# A helical minibinder on a cyclic nucleotide-binding domain

The starting design is an 87-residue helical minibinder that sits against a cyclic nucleotide-binding domain-containing protein from Alphaproteobacteria. Its first helix lies along the helical end of the target sequence, its second touches the edge of the site, and its fourth runs across a largely nonpolar patch toward the target's loops. Every structure and outcome here comes from model predictions, and none from experiment.

Target sequence: MDGLNSTFAWGNASEDLALFRTLSSEQRRKAVRAMVRRDLVRGQMLVAQGEPSDALFIVLHGALAVRKSGDTAVIAELRAGELVGEIGFFANVPRTADVIAIRDTSVLVLTRAAYHELAEHTPEIVEAVLA

Starting binder sequence: NKEKLFESIMEKIENYLESERAKKLIKNIPKKHLKKVIKKLKKKYKNKDYTGEGYFKFLEEFFSLLYLAENGDPEQLQKFIDKIEKI

Predicted structure:
Amino acid sequence: MDGLNSTFAWGNASEDLALFRTLSSEQRRKAVRAMVRRDLVRGQMLVAQGEPSDALFIVLHGALAVRKSGDTAVIAELRAGELVGEIGFFANVPRTADVIAIRDTSVLVLTRAAYHELAEHTPEIVEAVLA
Amino acid sequence: NKEKLFESIMEKIENYLESERAKKLIKNIPKKHLKKVIKKLKKKYKNKDYTGEGYFKFLEEFFSLLYLAENGDPEQLQKFIDKIEKI
């Protein structure tokens, strides 16, 4: 059921993501083709608080910790299928927290331009992103 | 159908507000103001002929409220709430 999307190298993780459960196979393929994979090693920062919020991320594998800069308390731990960076991205404001890989992690990257283009042609992505 | 999509988006927004993450973000907004703001935003966007721009503007306003609740000073938050409530 995986079809022709560019995430075949990513395995079945994209098919299990809550983000994609409400999308048709065609919509899912379009969404995944609009994204780029980024790999992180343990300890690597995905985003730093205060940076421009120019992309959303979806965790494929691994885990990320969210915390405010200068704070040791972890606000959230994010795992496969979970969305990262949504507040700053949608509000169009700087990143609201640091996000750091707490083990080797892969994410899909959806830039603002790619999101807007997807939403123009596939408005159902708006619903899916909020899953 | 666009009406069904809008209703689904609104259901997901309300579910998001029930999450523990969102509860922490909205603790600085009095509940009566939050309900009123959400109602005004729903009304503003319900009957528009939505393109992607309409949905983005709704999400921008919604997440700006959450951002200001967590990161803005009380004056910035109140000004934003007042702006939405005047719609």

All substitutions are in the binder. Each mutant is compared with the parent sequence, meaning the best design up to that point.

## Along helix 4

What happens when Leu59 goes to Val and Glu60 to Gln? Leu59 packs against the target's Phe90 and Leu130, while Glu60 grazes its Phe90 and Ala91. Predicted affinity falls. Val59 keeps Phe90 but misses Leu130, Gln60 only brushes Phe90, and binder Tyr16 loses its hydrogen bond to target Glu86. Valine may be too short, though either substitution could be responsible.

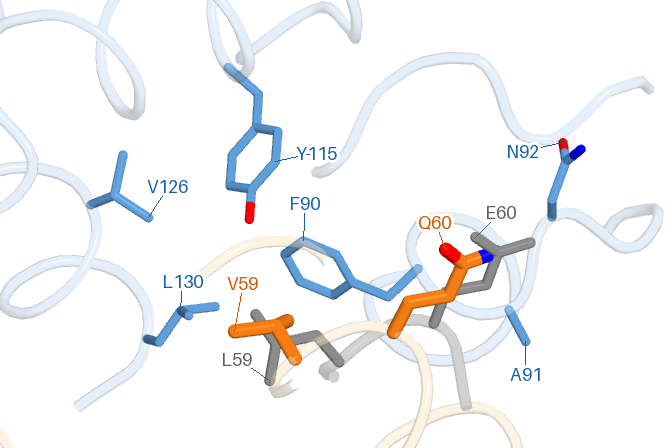
Leu59 to Val and Glu60 to Gln near target Phe90 and Leu130, with old side chains gray, new ones orange and target residues blue. Only one of the repeated predictions is pictured each time, with dashes for its possible hydrogen bonds; the description keeps to bonds found in a majority of the models.

What about Leu59 to Gly alone, at that same contact with target Phe90 and Leu130? This mutant scores far below the parent sequence, and the model cannot place it with confidence. Glycine removes the nonpolar side chain and tends to destabilize helices, so both packing and fold may suffer.

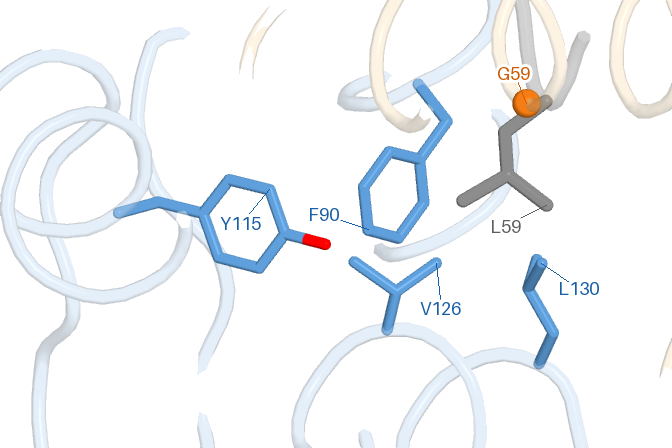
Leu59 to Gly beside target Phe90, Tyr115, Val126 and Leu130.

How does Ser64 to Met fare with Glu70 to Asp? Ser64 hardly reaches target Ala91, and Glu70 forms a salt bridge with target Lys68. The mutant is predicted to bind better, and both substitutions carry forward. Met64 packs on Ala91 while the shorter Asp70 preserves the bridge. Added nonpolar contact is a plausible reason, but neither change is tested alone.

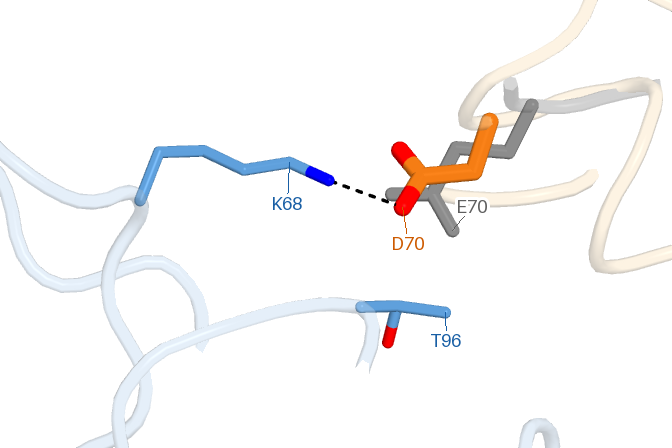
Glu70 to Asp near target Lys68 and Thr96.

What follows from Glu60 to Ile and Asp70 to Asn? Glu60 skims target Phe90 and Ala91, and Asp70 pairs with target Lys68. Predicted affinity falls sharply, and no reliable binding arrangement emerges. Asparagine gives up the negative charge and β-branched isoleucine may fit poorly in this spot, but their effects cannot be separated.

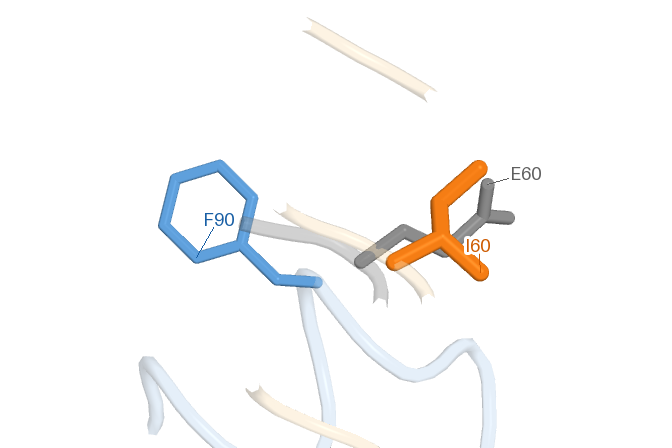
Glu60 to Ile beside target Phe90.

## The surface shared by helices 1 and 4

What do Tyr16 to Lys and Phe63 to Tyr do together? Tyr16 hydrogen-bonds to target Glu86, and Phe63 rests on the target's Glu86, Ile87 and Phe90. The pair is expected to reduce affinity. Lys16 turns to the backbone and side chain of target Leu130, while Tyr63 keeps the old contacts and adds target Ala91. Helix 2 loses hydrogen bonds to the target backbone and its packing on Ile87, suggesting that this edge of the interface loosens.

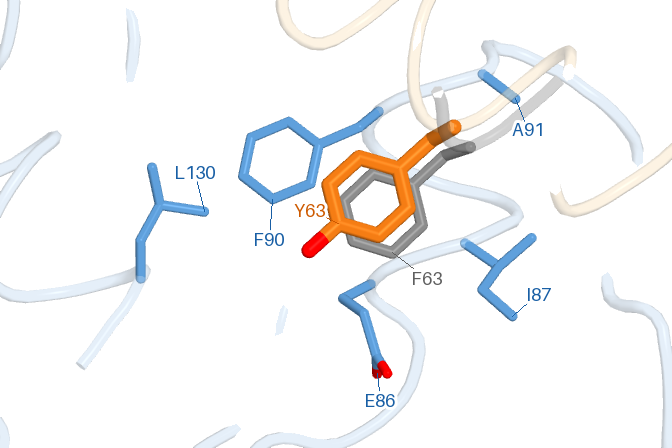
Phe63 to Tyr among target Glu86, Ile87, Phe90, Ala91 and Leu130.

Where do Tyr55 to Phe and Asp70 to Gly lead? Tyr55 lies on target Pro123 and Val126, and Asp70 bridges to target Lys68. The mutant scores below the parent sequence. Phe55 retains both partners, whereas Gly70 has no lasting contact. The missing salt bridge is the more visible explanation, although the lost tyrosine hydroxyl cannot be ruled out.

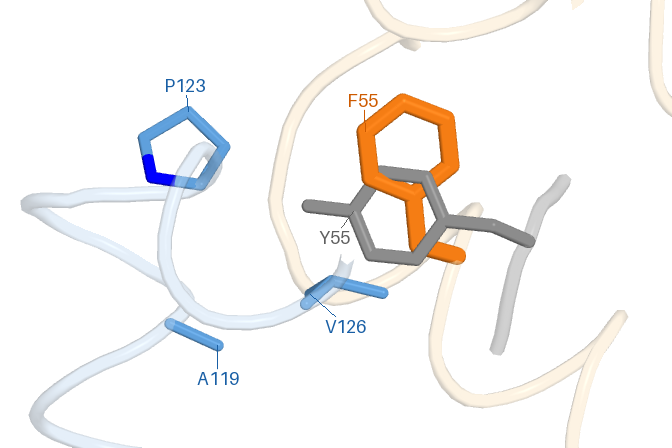
Tyr55 to Phe near target Ala119, Pro123 and Val126.

What is the effect of Ile9 to Tyr with Met64 to Tyr? Ile9 touches target Val126 and Glu127, and Met64 touches target Ala91. Predicted affinity stays about level, so the parent sequence is kept. Tyr64 adds target Val93, but Tyr9 gives up Val126, and binder Leu5, Ser8 and Tyr55 also shed packing nearby. Gains in one region may offset losses in the other.

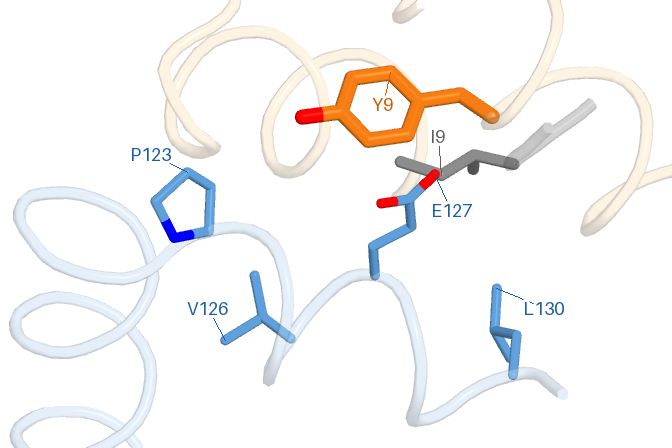
Ile9 to Tyr near target Pro123, Val126, Glu127 and Leu130.

How does the binder respond to Leu59 to Met and Phe63 to Leu? Leu59 meets target Phe90 and Leu130, and Phe63 covers target Glu86, Ile87 and Phe90. It is predicted to bind much worse, with no dependable placement on the target. Both new residues are hydrophobic, which suggests that side-chain shape matters at one or both positions.

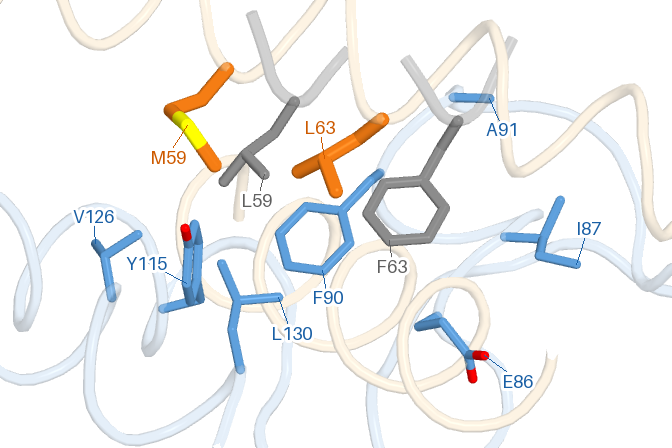
Phe63 to Leu and Leu59 to Met, overlaid on the parent's pose near target Ile87, Phe90 and Leu130.

What comes of Ile13 to Leu and Glu60 to His? Ile13 packs on target Leu130, and Glu60 lies just within reach of target Phe90 and Ala91. Predicted affinity rises, and this mutant becomes the parent sequence. Leu13 keeps the same partner, while His60 packs on Ala91 and hydrogen-bonds to the backbone of Phe90 and Ala91. Those bonds offer a likely explanation, though leucine may contribute too.

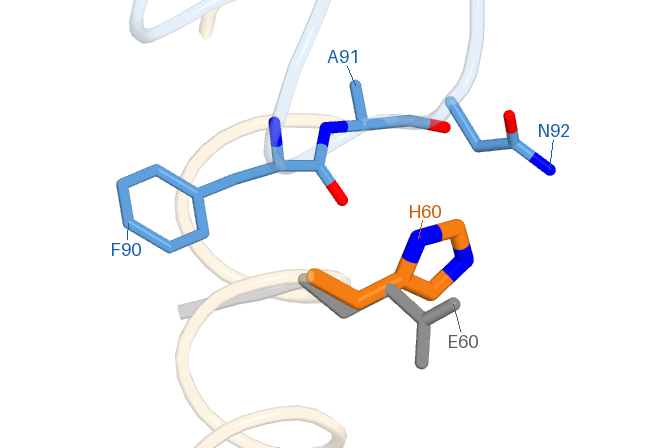
Glu60 to His beside target Phe90, Ala91 and Asn92.

## The flanks of the site

What results from Glu14 to Val and Phe56 to Met? Glu14 has no persistent target contact, while Phe56 sits against the target's Phe90, Tyr115 and His116. The mutant is predicted to bind worse. Val14 also makes no lasting contact, and Met56 keeps those partners and adds target Ala119, so the contacts do not explain the drop. Losing an aromatic ring or weakening helix 1 with valine could each matter.

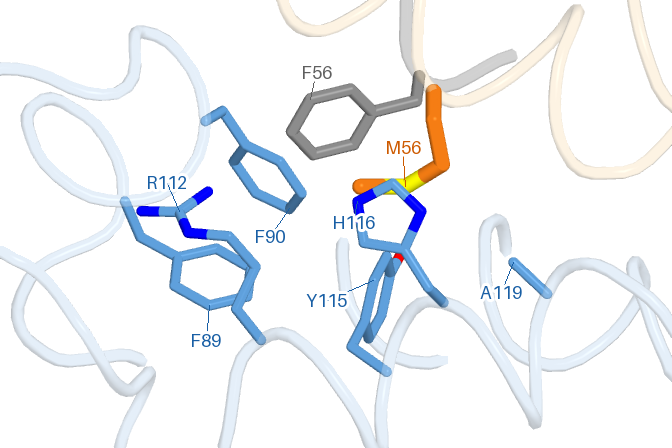
Phe56 to Met near target Phe90, Tyr115, His116 and Ala119.

What about Lys24 to Tyr, in helix 2? Lys24 packs on target Ile75 and hydrogen-bonds to its backbone. This single substitution is expected to enhance affinity and is carried forward. Tyr24 lies against both Ile75 and target Lys68. Its broad ring probably covers this edge better, and removing a positive charge near Lys68 may help. The gain comes despite losing the backbone bond, binder Asn71's hydrogen bond to Lys68 and binder Phe63's contact with target Leu130.

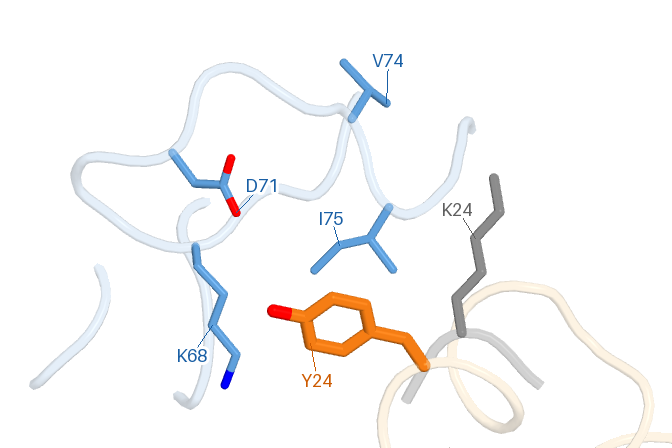
Lys24 to Tyr near target Lys68 and Ile75.

How do Lys12 to Thr and Tyr67 to Phe compare? Lys12 stretches along target Glu127 and Leu130, and Tyr67 rests on target Val93 and Thr96. The mutant scores well below the parent sequence. Thr12 hydrogen-bonds to Glu127 and touches Leu130, and Phe67 keeps both loop contacts, but binder Ile9, Arg21 and Tyr24 each lose some packing. Removing the charge near Glu127 or the tyrosine hydroxyl may unsettle the fit.

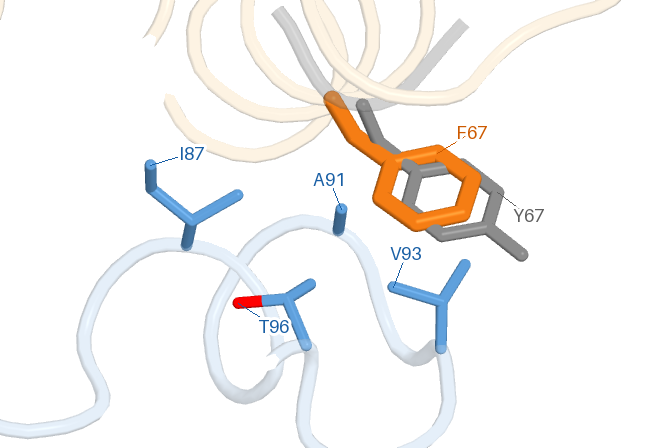
Tyr67 to Phe near target Ile87, Val93 and Thr96.

## Around the target's Ile87 and Glu127

What changes with Ser8 to Thr and Phe63 to Trp? Ser8 hydrogen-bonds to target Glu127, and Phe63 packs on target Glu86, Ile87 and Phe90. Predicted affinity is essentially unchanged, and neither substitution is kept. Thr8 touches Glu127 without the hydrogen bond, but binder Lys12 gains a salt bridge and a backbone bond there. Trp63 extends to target Leu130, so a larger ring appears to fit, at least in this pairing.

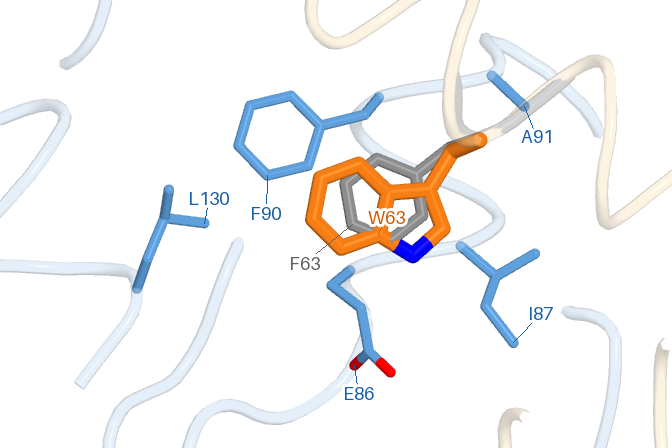
Phe63 to Trp among target Glu86, Ile87, Phe90 and Leu130.

What happens with Leu59 to Asn and Tyr67 to Leu? In this parent sequence Leu59 contacts target Phe90, and Tyr67 contacts target Val93 and Thr96. The substitutions are expected to reduce affinity greatly, leaving the binder's position uncertain. A polar amide probably suits the Phe90 surface poorly, and leucine lacks tyrosine's reach, though the blame cannot be divided.

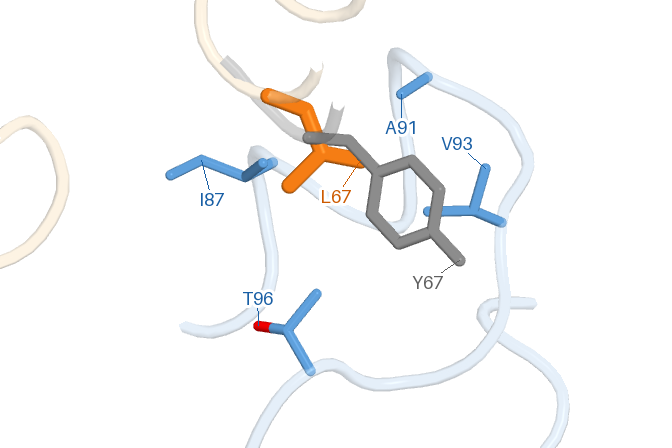
Tyr67 to Leu near target Ile87, Val93 and Thr96.

How does Lys12 to Arg fare alongside Asp70 to Ile? Lys12 packs on target Glu127 and Leu130, and Asp70 holds the salt bridge to target Lys68. Predicted affinity falls. Arg12 leaves Glu127 and lies on target Leu130 and Ala131, while Ile70 merely brushes target Ile87. Some new packing appears elsewhere, but binder Arg21 and Tyr24 lose contacts. Giving up the Glu127 contact and the bridge probably outweighs the gains.

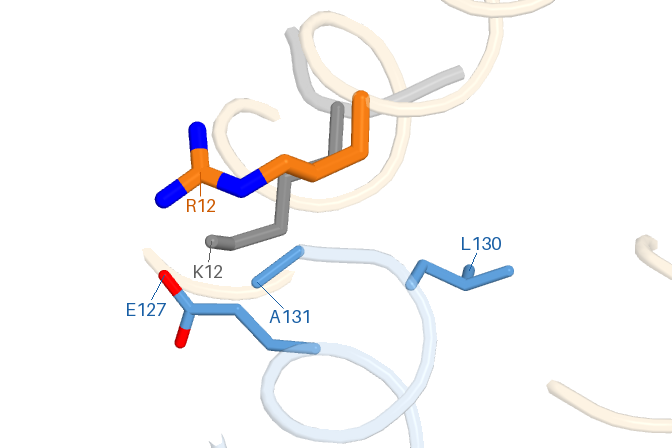
Lys12 to Arg near target Glu127, Leu130 and Ala131.

What does Tyr16 to Lys do by itself? Tyr16 both packs on target Glu86 and hydrogen-bonds to it. The mutant is predicted to bind far worse. Despite its complementary charge, Lys16 does not pair with Glu86 and only grazes target Leu130 and Ala131. Binder Ser8, Ile9 and Lys12 also lose packing, suggesting that the tyrosine helps seat helix 1.

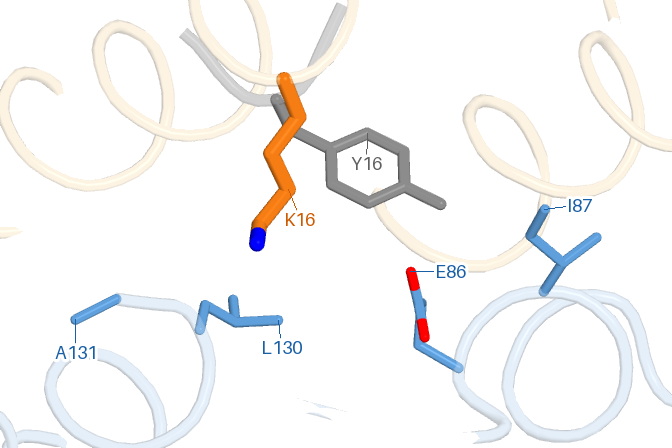
Tyr16 to Lys near target Glu86, Leu130 and Ala131.

## The start of helix 4

What about Gly52 to Leu with Tyr55 to Leu? Gly52 scarcely touches target Ala119 and Glu120, and Tyr55 packs on target Pro123 and Val126. This mutant scores above the parent sequence, and both substitutions are kept. Leu52 packs on Ala119 and Glu120, while Leu55 retains only Val126. Binder Phe56 shifts from target Phe89 and Phe90 toward Ala119. Filling the space beside glycine and steadying the helix are plausible reasons, though neither substitution is isolated.

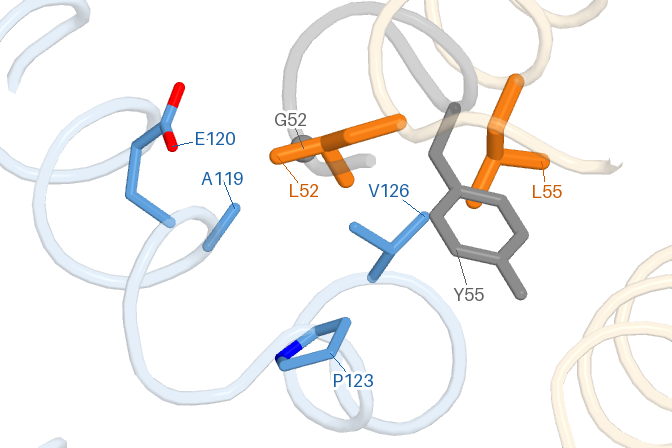
Gly52 to Leu and Tyr55 to Leu near target Ala119, Glu120, Pro123 and Val126.

## The whole interface

That last mutant is the best design overall. It carries Ile13 to Leu, Lys24 to Tyr, Gly52 to Leu, Tyr55 to Leu, Glu60 to His, Ser64 to Met and Glu70 to Asp. It is predicted to bind far better than the starting design, with a confidently modelled interface.

Final binder sequence: NKEKLFESIMEKLENYLESERAKYLIKNIPKKHLKKVIKKLKKKYKNKDYTLEGLFKFLHEFFMLLYLADNGDPEQLQKFIDKIEKI

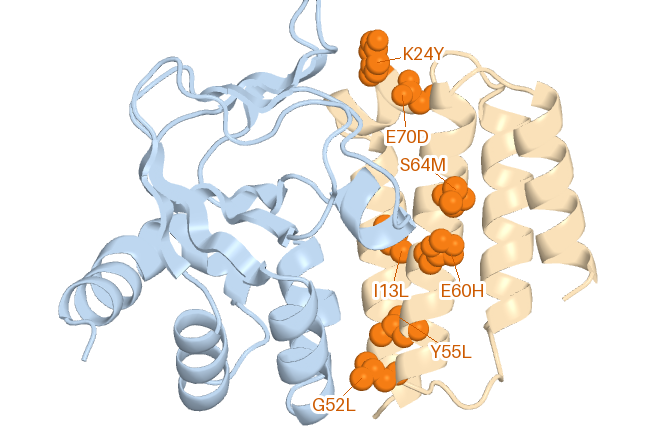
The final complex, with the target pale blue, the binder pale orange and side chains that differ from the start as orange spheres.

What does this target want from a binder? The predictions favor a well-fitted nonpolar center, with binder Leu59 on target Phe90 and a large aromatic residue at position 63 over target Ile87. Around it they favor binder Leu52 and Phe56 near target Ala119, Met64 on target Ala91, Tyr67 on target Val93 and Thr96, and aliphatic residues at 9, 13 and 55 against target Val126 and Leu130.

At the rim, they favor binder Tyr16 at target Glu86, Tyr24 over target Ile75 and Lys68, His60 bonding to the target backbone, Lys12 beside target Glu127, and an acidic residue at 70 facing Lys68. The evidence is most direct for positions 16, 24 and 59, which are changed singly. The rest comes from paired substitutions and modelled contacts.

The predictions weigh against shrinking Leu59 or making it polar, dropping the ring at 63 or the charge at 70, and replacing Tyr16 with lysine on the strength of charge alone.